The target is a HigA2-like helix-turn-helix domain-containing protein from Gammaproteobacteria.

Target sequence (residues unprefixed): MANEIFDDVFDALEDDPVRRKNLKLRSQLMSEINAKINEGRQTQKELALILETTQPRVSALRKGKINGFRLDMLFDFSVRLGLNLSLSKVA

Starting antibody Fv (heavy chain H:, light chain L:, each numbered sequentially): VH: EVQLVESGGGLVQPGGSLRLSCAASGFTLDEYFVHWVRQAPGKGLEWVASISLYNGKTSYADSVKGRFTISADTSKNTAYLQMNSLRAEDTAVYYCARDGYYYSPSSGLTIFFEYWGQGTLVTVSS VL: DIQMTQSPSSLSASVGDRVTITCRASQSINNRLAWYQQKPGKAPKLLIYSASTLESGVPSRFSGSRSGTDFTLTISSLQPEDFATYYCQQGYRVLSWTFGQGTKVEIK

Predicted structure:
Amino acid sequence: MANEIFDDVFDALEDDPVRRKNLKLRSQLMSEINAKINEGRQTQKELALILETTQPRVSALRKGKINGFRLDMLFDFSVRLGLNLSLSKVA
Amino acid sequence: EVQLVESGGGLVQPGGSLRLSCAASGFTLDEYFVHWVRQAPGKGLEWVASISLYNGKTSYADSVKGRFTISADTSKNTAYLQMNSLRAEDTAVYYCARDGYYYSPSSGLTIFFEYWGQGTLVTVSS
Amino acid sequence: DIQMTQSPSSLSASVGDRVTITCRASQSINNRLAWYQQKPGKAPKLLIYSASTLESGVPSRFSGSRSGTDFTLTISSLQPEDFATYYCQQGYRVLSWTFGQGTKVEIK
Repeated sequence: MANEIFDDVFDALEDDPVRRKNLKLRSQLMSEINAKINEGRQTQKELALILETTQPRVSALRKGKINGFRLDMLFDFSVRLGLNLSLSKVA
Repeated sequence: EVQLVESGGGLVQPGGSLRLSCAASGFTLDEYFVHWVRQAPGKGLEWVASISLYNGKTSYADSVKGRFTISADTSKNTAYLQMNSLRAEDTAVYYCARDGYYYSPSSGLTIFFEYWGQGTLVTVSS
Repeated sequence: DIQMTQSPSSLSASVGDRVTITCRASQSINNRLAWYQQKPGKAPKLLIYSASTLESGVPSRFSGSRSGTDFTLTISSLQPEDFATYYCQQGYRVLSWTFGQGTKVEIK
């Protein structure tokens, strides 16, 4: 199959459905975290203290870099920012 | 720190073979692909091949399918490009690159080449 | 394949000039475009991704924008280290990546 067009980058690059779901959830969670950060007025220094991480990692987070932000780290960030997220099963 | 170092370039006659190496360090392998991108003298960039460091999935540009094989040895943190049936038009600097996954609300996930090696020159000439 | 057409192919400019480079995609690619800088004898360097987001460590004089399928890289005040060739790259059709032909920015 030559030159197949993909609308979802995850599906084109990741054949493993477990890996694909992990990446999609990490991107979704990162989006929620960044929406919360954008509502606030904290500096990068203040965010690093709140999130218990470094300023370079806050910068990478805000720029949408997925690599290096595992699912458990992103969940912890959501809790530290006061997001009230929970898991739900989609039937 | 992320580092990518290519080696194995040189002069080869048409129809010959070469094997390029890309030694990688400073990152967790299971998150990324490694890519080969080439640049003919005085020309632009052309993607050649990619391999997933997670599961070994490969992809190739049409111009090299059937002649080039990309592989990886994760125990050595090294990717390889085996180039067979070389032609004069394969003459180029060959870069290895590692991607980055980038997300934004407006574009969703995007993938671009975040880190690049310094390149290794392959010359295919009689 | 998605074709990326850069213009101009080359330009001459002085330090301090505002420089604008364009890249047109042959179809819609949303914001899935990157800009790379390449200096002679060196590897490309990622400057901008997702059309307008600066990579870490990239000076703020660089900016990117999109209007439909037209993408623009702007250097607001050219510095001596900015003399280089610039490439755009579409990230919409992955594993079939294509680059523009490049724009060489030369000292006047």

Every structure and binding outcome here is a prediction from a modelled interface, not a measurement.

Mutant 1. What do H:E31I and H:F33L, both in CDR-H1, do to the starting design?

Result: The mutant is predicted to bind more weakly, so the start remains the running best. H:E31 forms a salt bridge with the target's R26, which isoleucine cannot do, and H:F33 rests against L13. The mutant has no reliable pose, so loss of the charge pair is only a plausible cause.

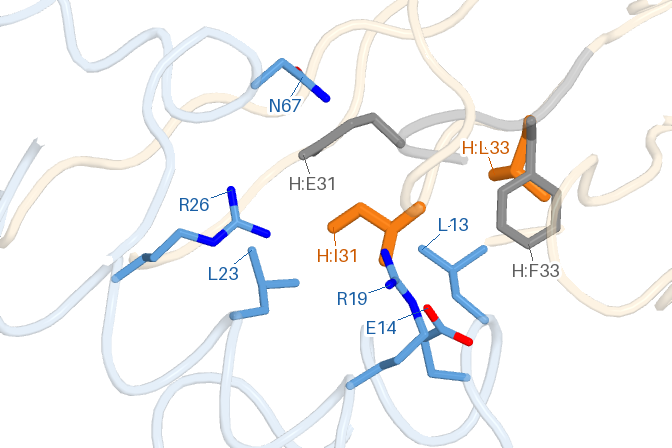
H:E31I and H:F33L near L13 and R26, with old side chains gray, new ones orange and target residues blue. Dashes in these pictures mark polar contacts in a single prediction; only those that persist from model to model count as bonds in the text.

Mutant 2. How does H:Y54S in CDR-H2 fare alongside L:Y92R in CDR-L3?

Result: Predicted binding is about the same, and neither edit is kept. H:Y54 lies against D16 and R19, whereas serine keeps the R19 contact and hydrogen bonds to E14. L:R92 pairs with D8 where tyrosine has no stable partner. The new polar contacts may offset the lost ring.

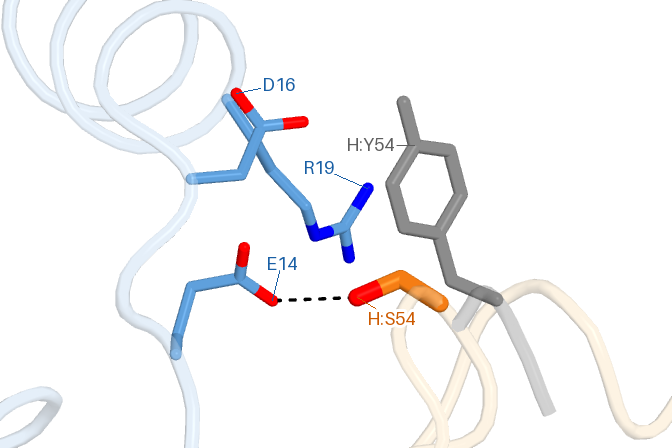
H:Y54S with the target's E14, D16 and R19.

Mutant 3. What follows from H:P105L in CDR-H3 and L:R93N in CDR-L3?

Result: The pair is predicted to bind more weakly and is dropped. H:P105 only grazes S31, L:R93 has no lasting contact, and the mutant cannot be placed with confidence. The contacts do not explain this loss.

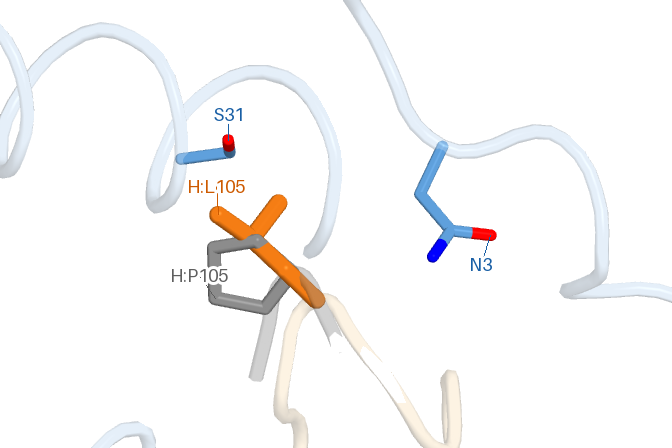
H:P105L with the target's N3 and S31.

Mutant 4. What about L:T53F in CDR-L2 with L:W97V in CDR-L3?

Result: This mutant is predicted to bind more weakly than the start, which stays. The original residues only brush the target, L:T53 at K63 and L:W97 at L13. Both edits change side-chain size considerably, but without a dependable pose the cause remains open.

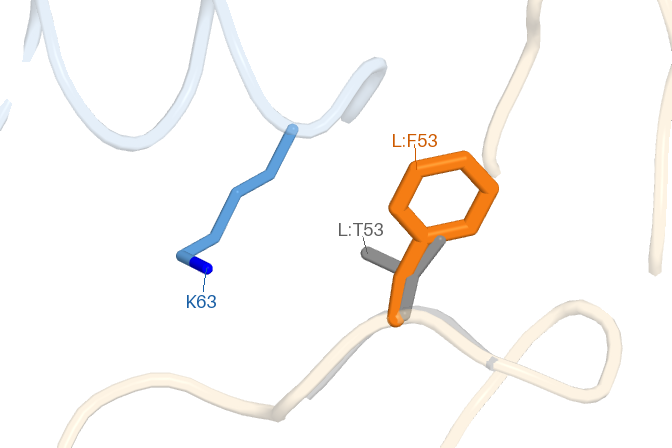
L:T53F near the target's K63, overlaid on the earlier design's pose.

Mutant 5. What happens when H:F33L joins the CDR-L3 edits L:G91D, L:Y92N and L:L95I?

Result: Weaker binding is predicted, and the edits are discarded. H:F33 and L:L95 both touch L13, while L:G91 and L:Y92 make no consistent contact. Reshaping the hydrophobic cover over L13 may be costly, though the mutant's pose is uncertain and no edit can be singled out.

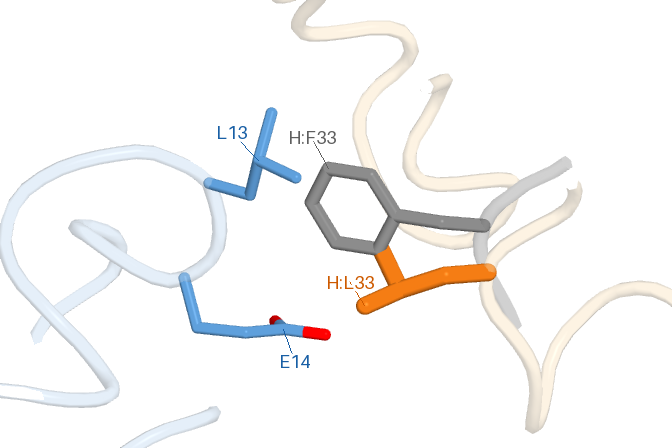
H:F33L beside the target's L13 and E14.

Mutant 6. How do H:F33R, H:N55K and H:L109P, one in each heavy CDR, combine with L:S56E in CDR-L2?

Result: The combination is predicted to bind more tightly and becomes the running best. H:R33 preserves the L13 contact and adds a salt bridge to E14, as suits a long side chain with a charged tip. H:K55 pairs with D16 and L:E56 with K63, both replacing marginal contacts. H:P109 lies against F6 and F10, where leucine meets V9 and F10.

Elsewhere, H:D30 gains a salt bridge to R70, H:Y101 adds packing against V9 and E14, and H:Y103 leaves S27. Better charge matching is a likely contributor, but the edits share the credit.

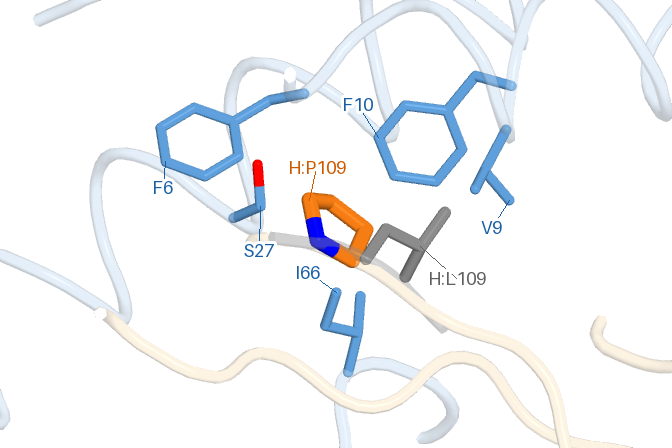
H:L109P with the target's F6, V9 and F10.

Mutant 7. What is the effect of H:Y101F, H:P109T and H:I111K in CDR-H3, plus the reversion L:E56S?

Result: The mutant is predicted to bind far more weakly than mutant 6, which stands. No trustworthy pose emerges, but the old contacts suggest several costs. Phenylalanine lacks the hydroxyl for H:Y101's hydrogen bond to E14, and serine cannot form L:E56's salt bridge to K63. Threonine brings polarity beside F6 and F10, and lysine puts a charge where H:I111 meets the hydrophobic L13.

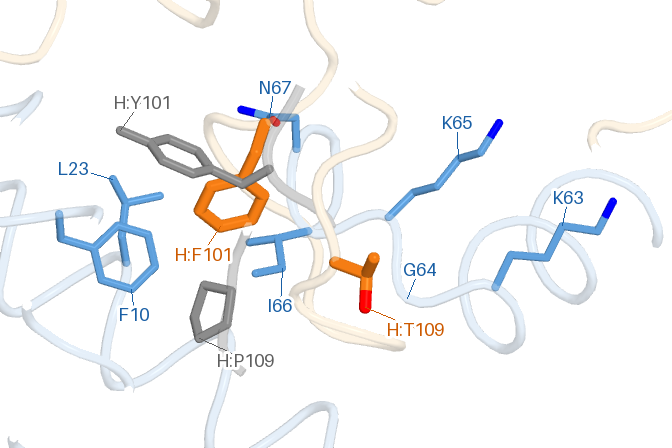
H:Y101F and H:P109T overlaid on the earlier design's pose, with the target's F10, L23, I66 and N67.

Mutant 8. Does pairing H:Y54W with L:W97L change the prediction?

Result: Yes, the pair is predicted to bind far more weakly and is set aside. In the running best, H:Y54 hydrogen bonds to D16 and lies against D16 and R19, while L:W97 contacts L13. A larger ring may fit poorly at the first site, or leucine may leave a gap at the second. The pose is too uncertain to tell.

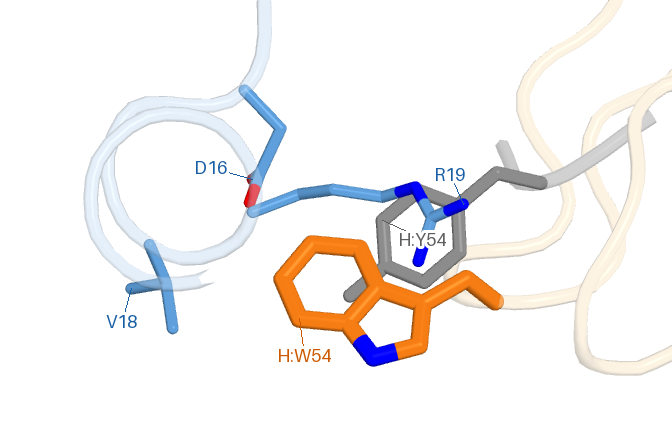
H:Y54W with the target's D16, V18 and R19.

Mutant 9. What comes of H:Y103L in CDR-H3 with L:Y49G in the light framework?

Result: Predicted to bind more tightly, this mutant becomes the running best. H:L103 gives up tyrosine's F6 contact and hydrogen bond to S31, but reaches S27 and M30. It still touches S31, G64 and I66 and keeps the backbone hydrogen bond to G64, so leucine may suit this partly hydrophobic patch better.

L:G49 loses a hydrogen bond to the K63 backbone. Meanwhile L:T53 meets K63 and L:V94 meets V9, as H:E31 loses packing against R70 and H:P109 against F6. Neither edit is tested alone.

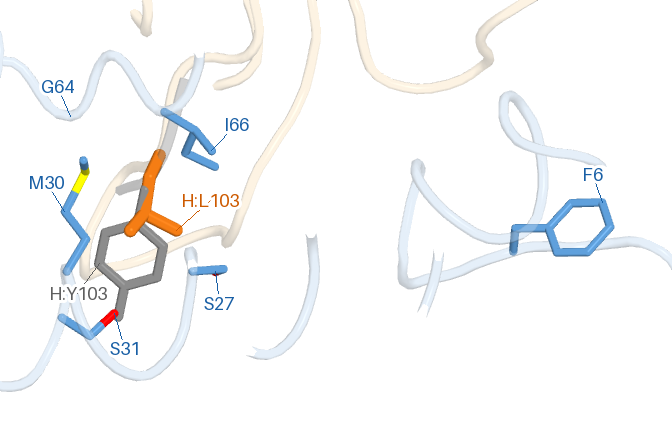
H:Y103L among the target's S27, M30, S31, G64 and I66.

Mutant 10. How does the design respond to H:T28S in CDR-H1, H:Y102L in CDR-H3, L:T53H in CDR-L2 and L:V94I in CDR-L3?

Result: It is predicted to bind far more weakly, so mutant 9 stays. H:L102 adds G64 to the existing K65 contact, and L:I94 adds A12 to V9 and L13. However, H:S28 loses a faint touch on R70, L:H53 leaves K63, and H:L103 leaves S27. The unedited H:E31 also loses its R26 salt bridge and a backbone hydrogen bond to N67, which may outweigh the extra packing.

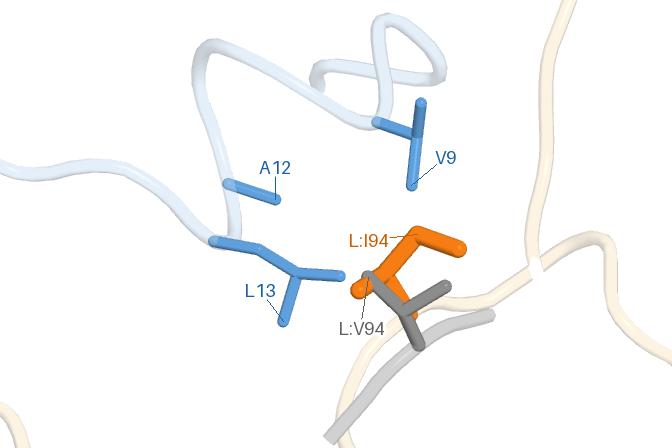
L:V94I with the target's V9, A12 and L13.

Mutant 11. What does the reversion H:K55N do together with L:G91L in CDR-L3?

Result: This mutant is predicted to bind more tightly and takes over as the running best. The edited sites do not explain why: H:N55 trades the D16 salt bridge for a glancing contact with D15, and L:L91, like glycine, has no stable target partner.

The benefit may be indirect. H:E31 gains a salt bridge to R19, H:I111 reaches V9, and L:R32 hydrogen bonds to the F6 backbone, although L:T53 leaves K63, L:V94 leaves V9 and L:L95 leaves L13.

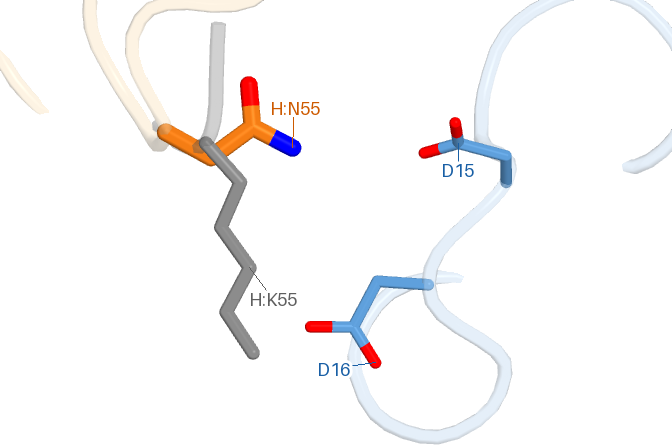
H:K55N beside the target's D15 and D16.

Mutant 12. Where do H:E114F in CDR-H3 and L:R32K in CDR-L1 lead?

Result: The design is predicted to bind more weakly, and both edits are dropped. Phenylalanine removes H:E114's salt bridge to K65. Lysine keeps L:R32's charge but loses its V9 contact and its hydrogen bonds to the F6 and D7 backbone, which probably need arginine's broader tip. New packing of H:E31 against R70 and L:L95 against L13 apparently does not compensate.

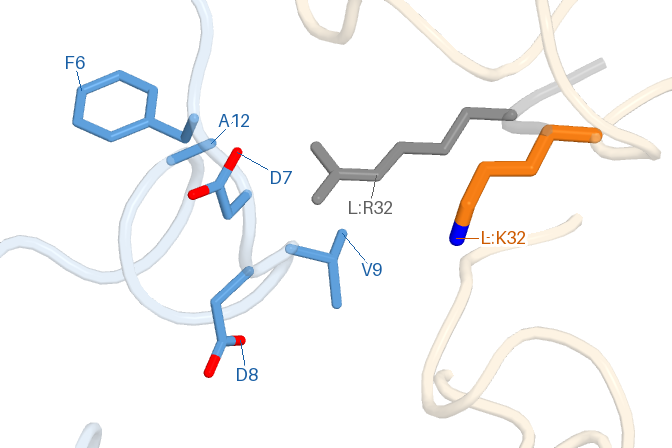
L:R32K with the target's F6, D7 and V9.

Mutant 13. What if H:L29F in CDR-H1 accompanies the reversion L:G49Y?

Result: Predicted binding is essentially unchanged, and mutant 11 remains. Neither position holds a steady target contact before or after. H:D30 loses its R70 salt bridge and L:R32 its hydrogen bond to F6, with little apparent cost. Tolerance of tyrosine here hints that H:Y103L matters more than L:Y49G in mutant 9.

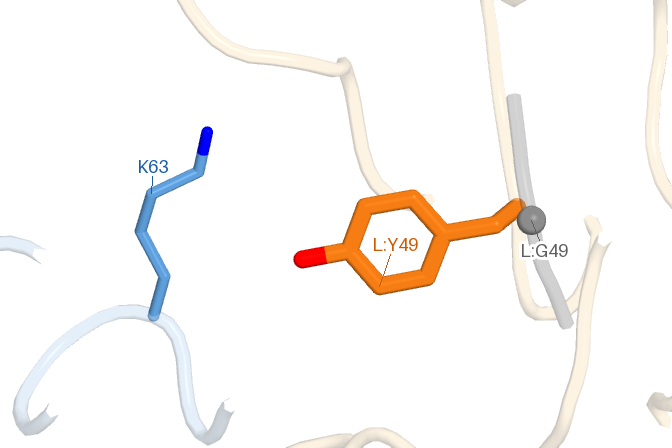
L:G49Y with the target's K63.

Mutant 14. What happens when H:R33F and H:L103Y restore two starting residues?

Result: The mutant is predicted to bind more weakly and is not kept. H:F33 still touches L13 but cannot pair with E14. H:Y103 regains its hydrogen bond to S31 while losing packing against M30 and G64. Elsewhere, L:L95 returns to L13 and L:R32 loses its bond to F6. This supports arginine and leucine together without separating their contributions.

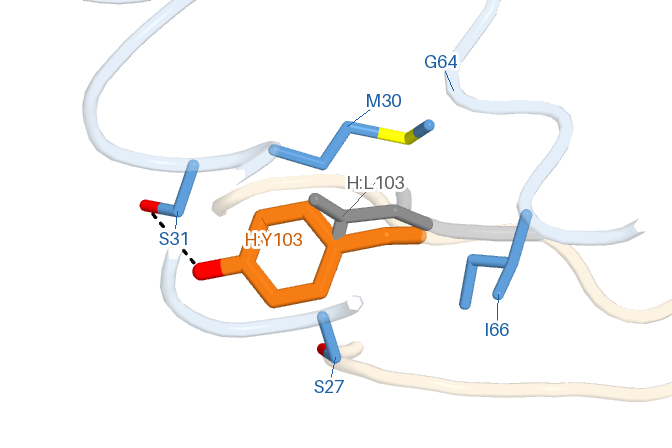
H:L103Y among the target's M30, S31, G64 and I66.

Mutant 15. How do two isoleucines in CDR-H1, H:E31I and H:R33I, fare?

Result: The pair is predicted to bind far more weakly, leaving the running best unchanged. There, H:E31 forms salt bridges with R19, R26 and R70, and H:R33 with E14. Isoleucine can replace none of these, a likely explanation even though the mutant's pose is unresolved.

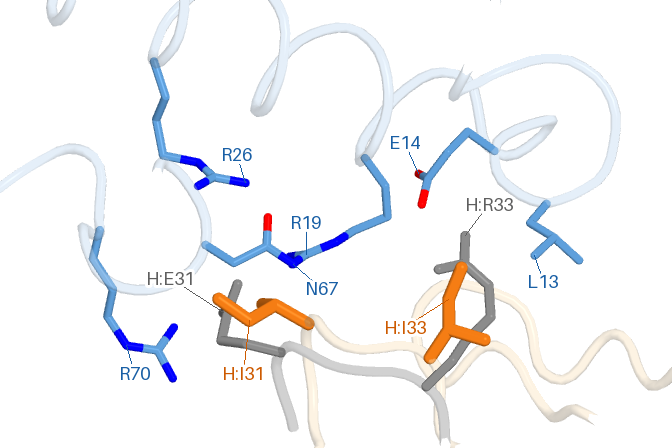
H:E31I and H:R33I with the target's E14, R19, R26 and R70.

Mutant 16. What do H:K57S in CDR-H2 and H:Y101L in CDR-H3 bring?

Result: This mutant is predicted to bind more weakly and is discarded. H:S57 makes a hydrogen bond to D15 in place of a salt bridge. H:L101 keeps its backbone hydrogen bonds and its contacts with F10, L23 and I66, but loses the E14 hydrogen bond and packing against V9, L13, E14 and N67. Among other shifts, H:R98 comes close to K65, where like charges may repel.

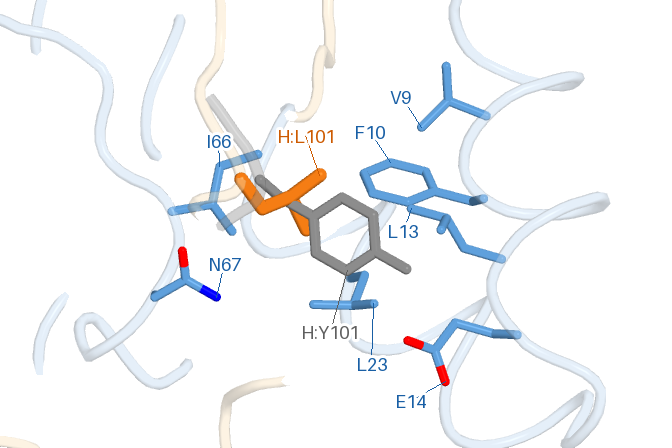
H:Y101L with the target's V9, F10, L13, E14, L23 and I66.

The overall best is mutant 11, predicted to bind far more tightly than the start. It carries H:F33R, H:Y103L, H:L109P, L:Y49G, L:S56E and L:G91L.

Final sequence: VH: EVQLVESGGGLVQPGGSLRLSCAASGFTLDEYRVHWVRQAPGKGLEWVASISLYNGKTSYADSVKGRFTISADTSKNTAYLQMNSLRAEDTAVYYCARDGYYLSPSSGPTIFFEYWGQGTLVTVSS VL: DIQMTQSPSSLSASVGDRVTITCRASQSINNRLAWYQQKPGKAPKLLIGSASTLEEGVPSRFSGSRSGTDFTLTISSLQPEDFATYYCQQLYRVLSWTFGQGTKVEIK

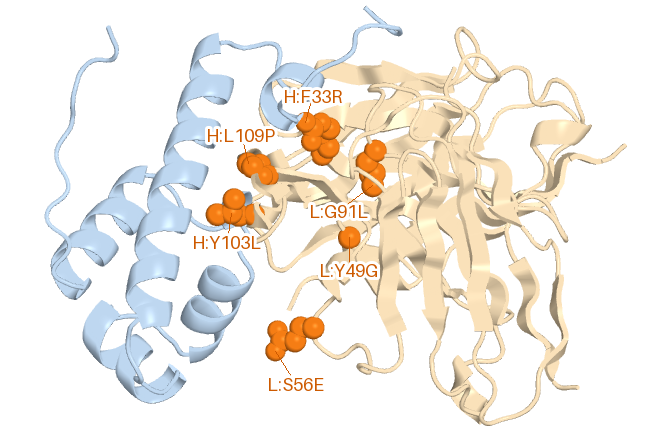
The final complex, with the target pale blue, the binder pale orange and side chains that differ from the start as orange spheres.

The predictions favor a hydrophobic center surrounded by matched charges, though the edits come in groups and each position's role is inferred. At the center, tyrosine at H:101 spans V9, F10, L13, L23 and I66 while hydrogen bonding to E14. Leucine at H:103 fits against M30 and I66, H:P109 covers F10, and H:I111, L:V94 and L:W97 surround L13.

Around this center, the models favor acidic side chains at H:31 for R19, R26 and R70, at H:114 for K65, and at L:56 for K63. They favor arginine at H:33 for E14, lysine at H:57 for D15, and arginine at L:32 for the F6 and D7 backbone. They disfavor replacing the charges at H:31, H:33 or H:114 with hydrophobic residues, shrinking H:Y101 or L:W97, and placing lysine at H:111. An extra salt bridge, as at H:55 or L:92, does not by itself ensure tighter predicted binding.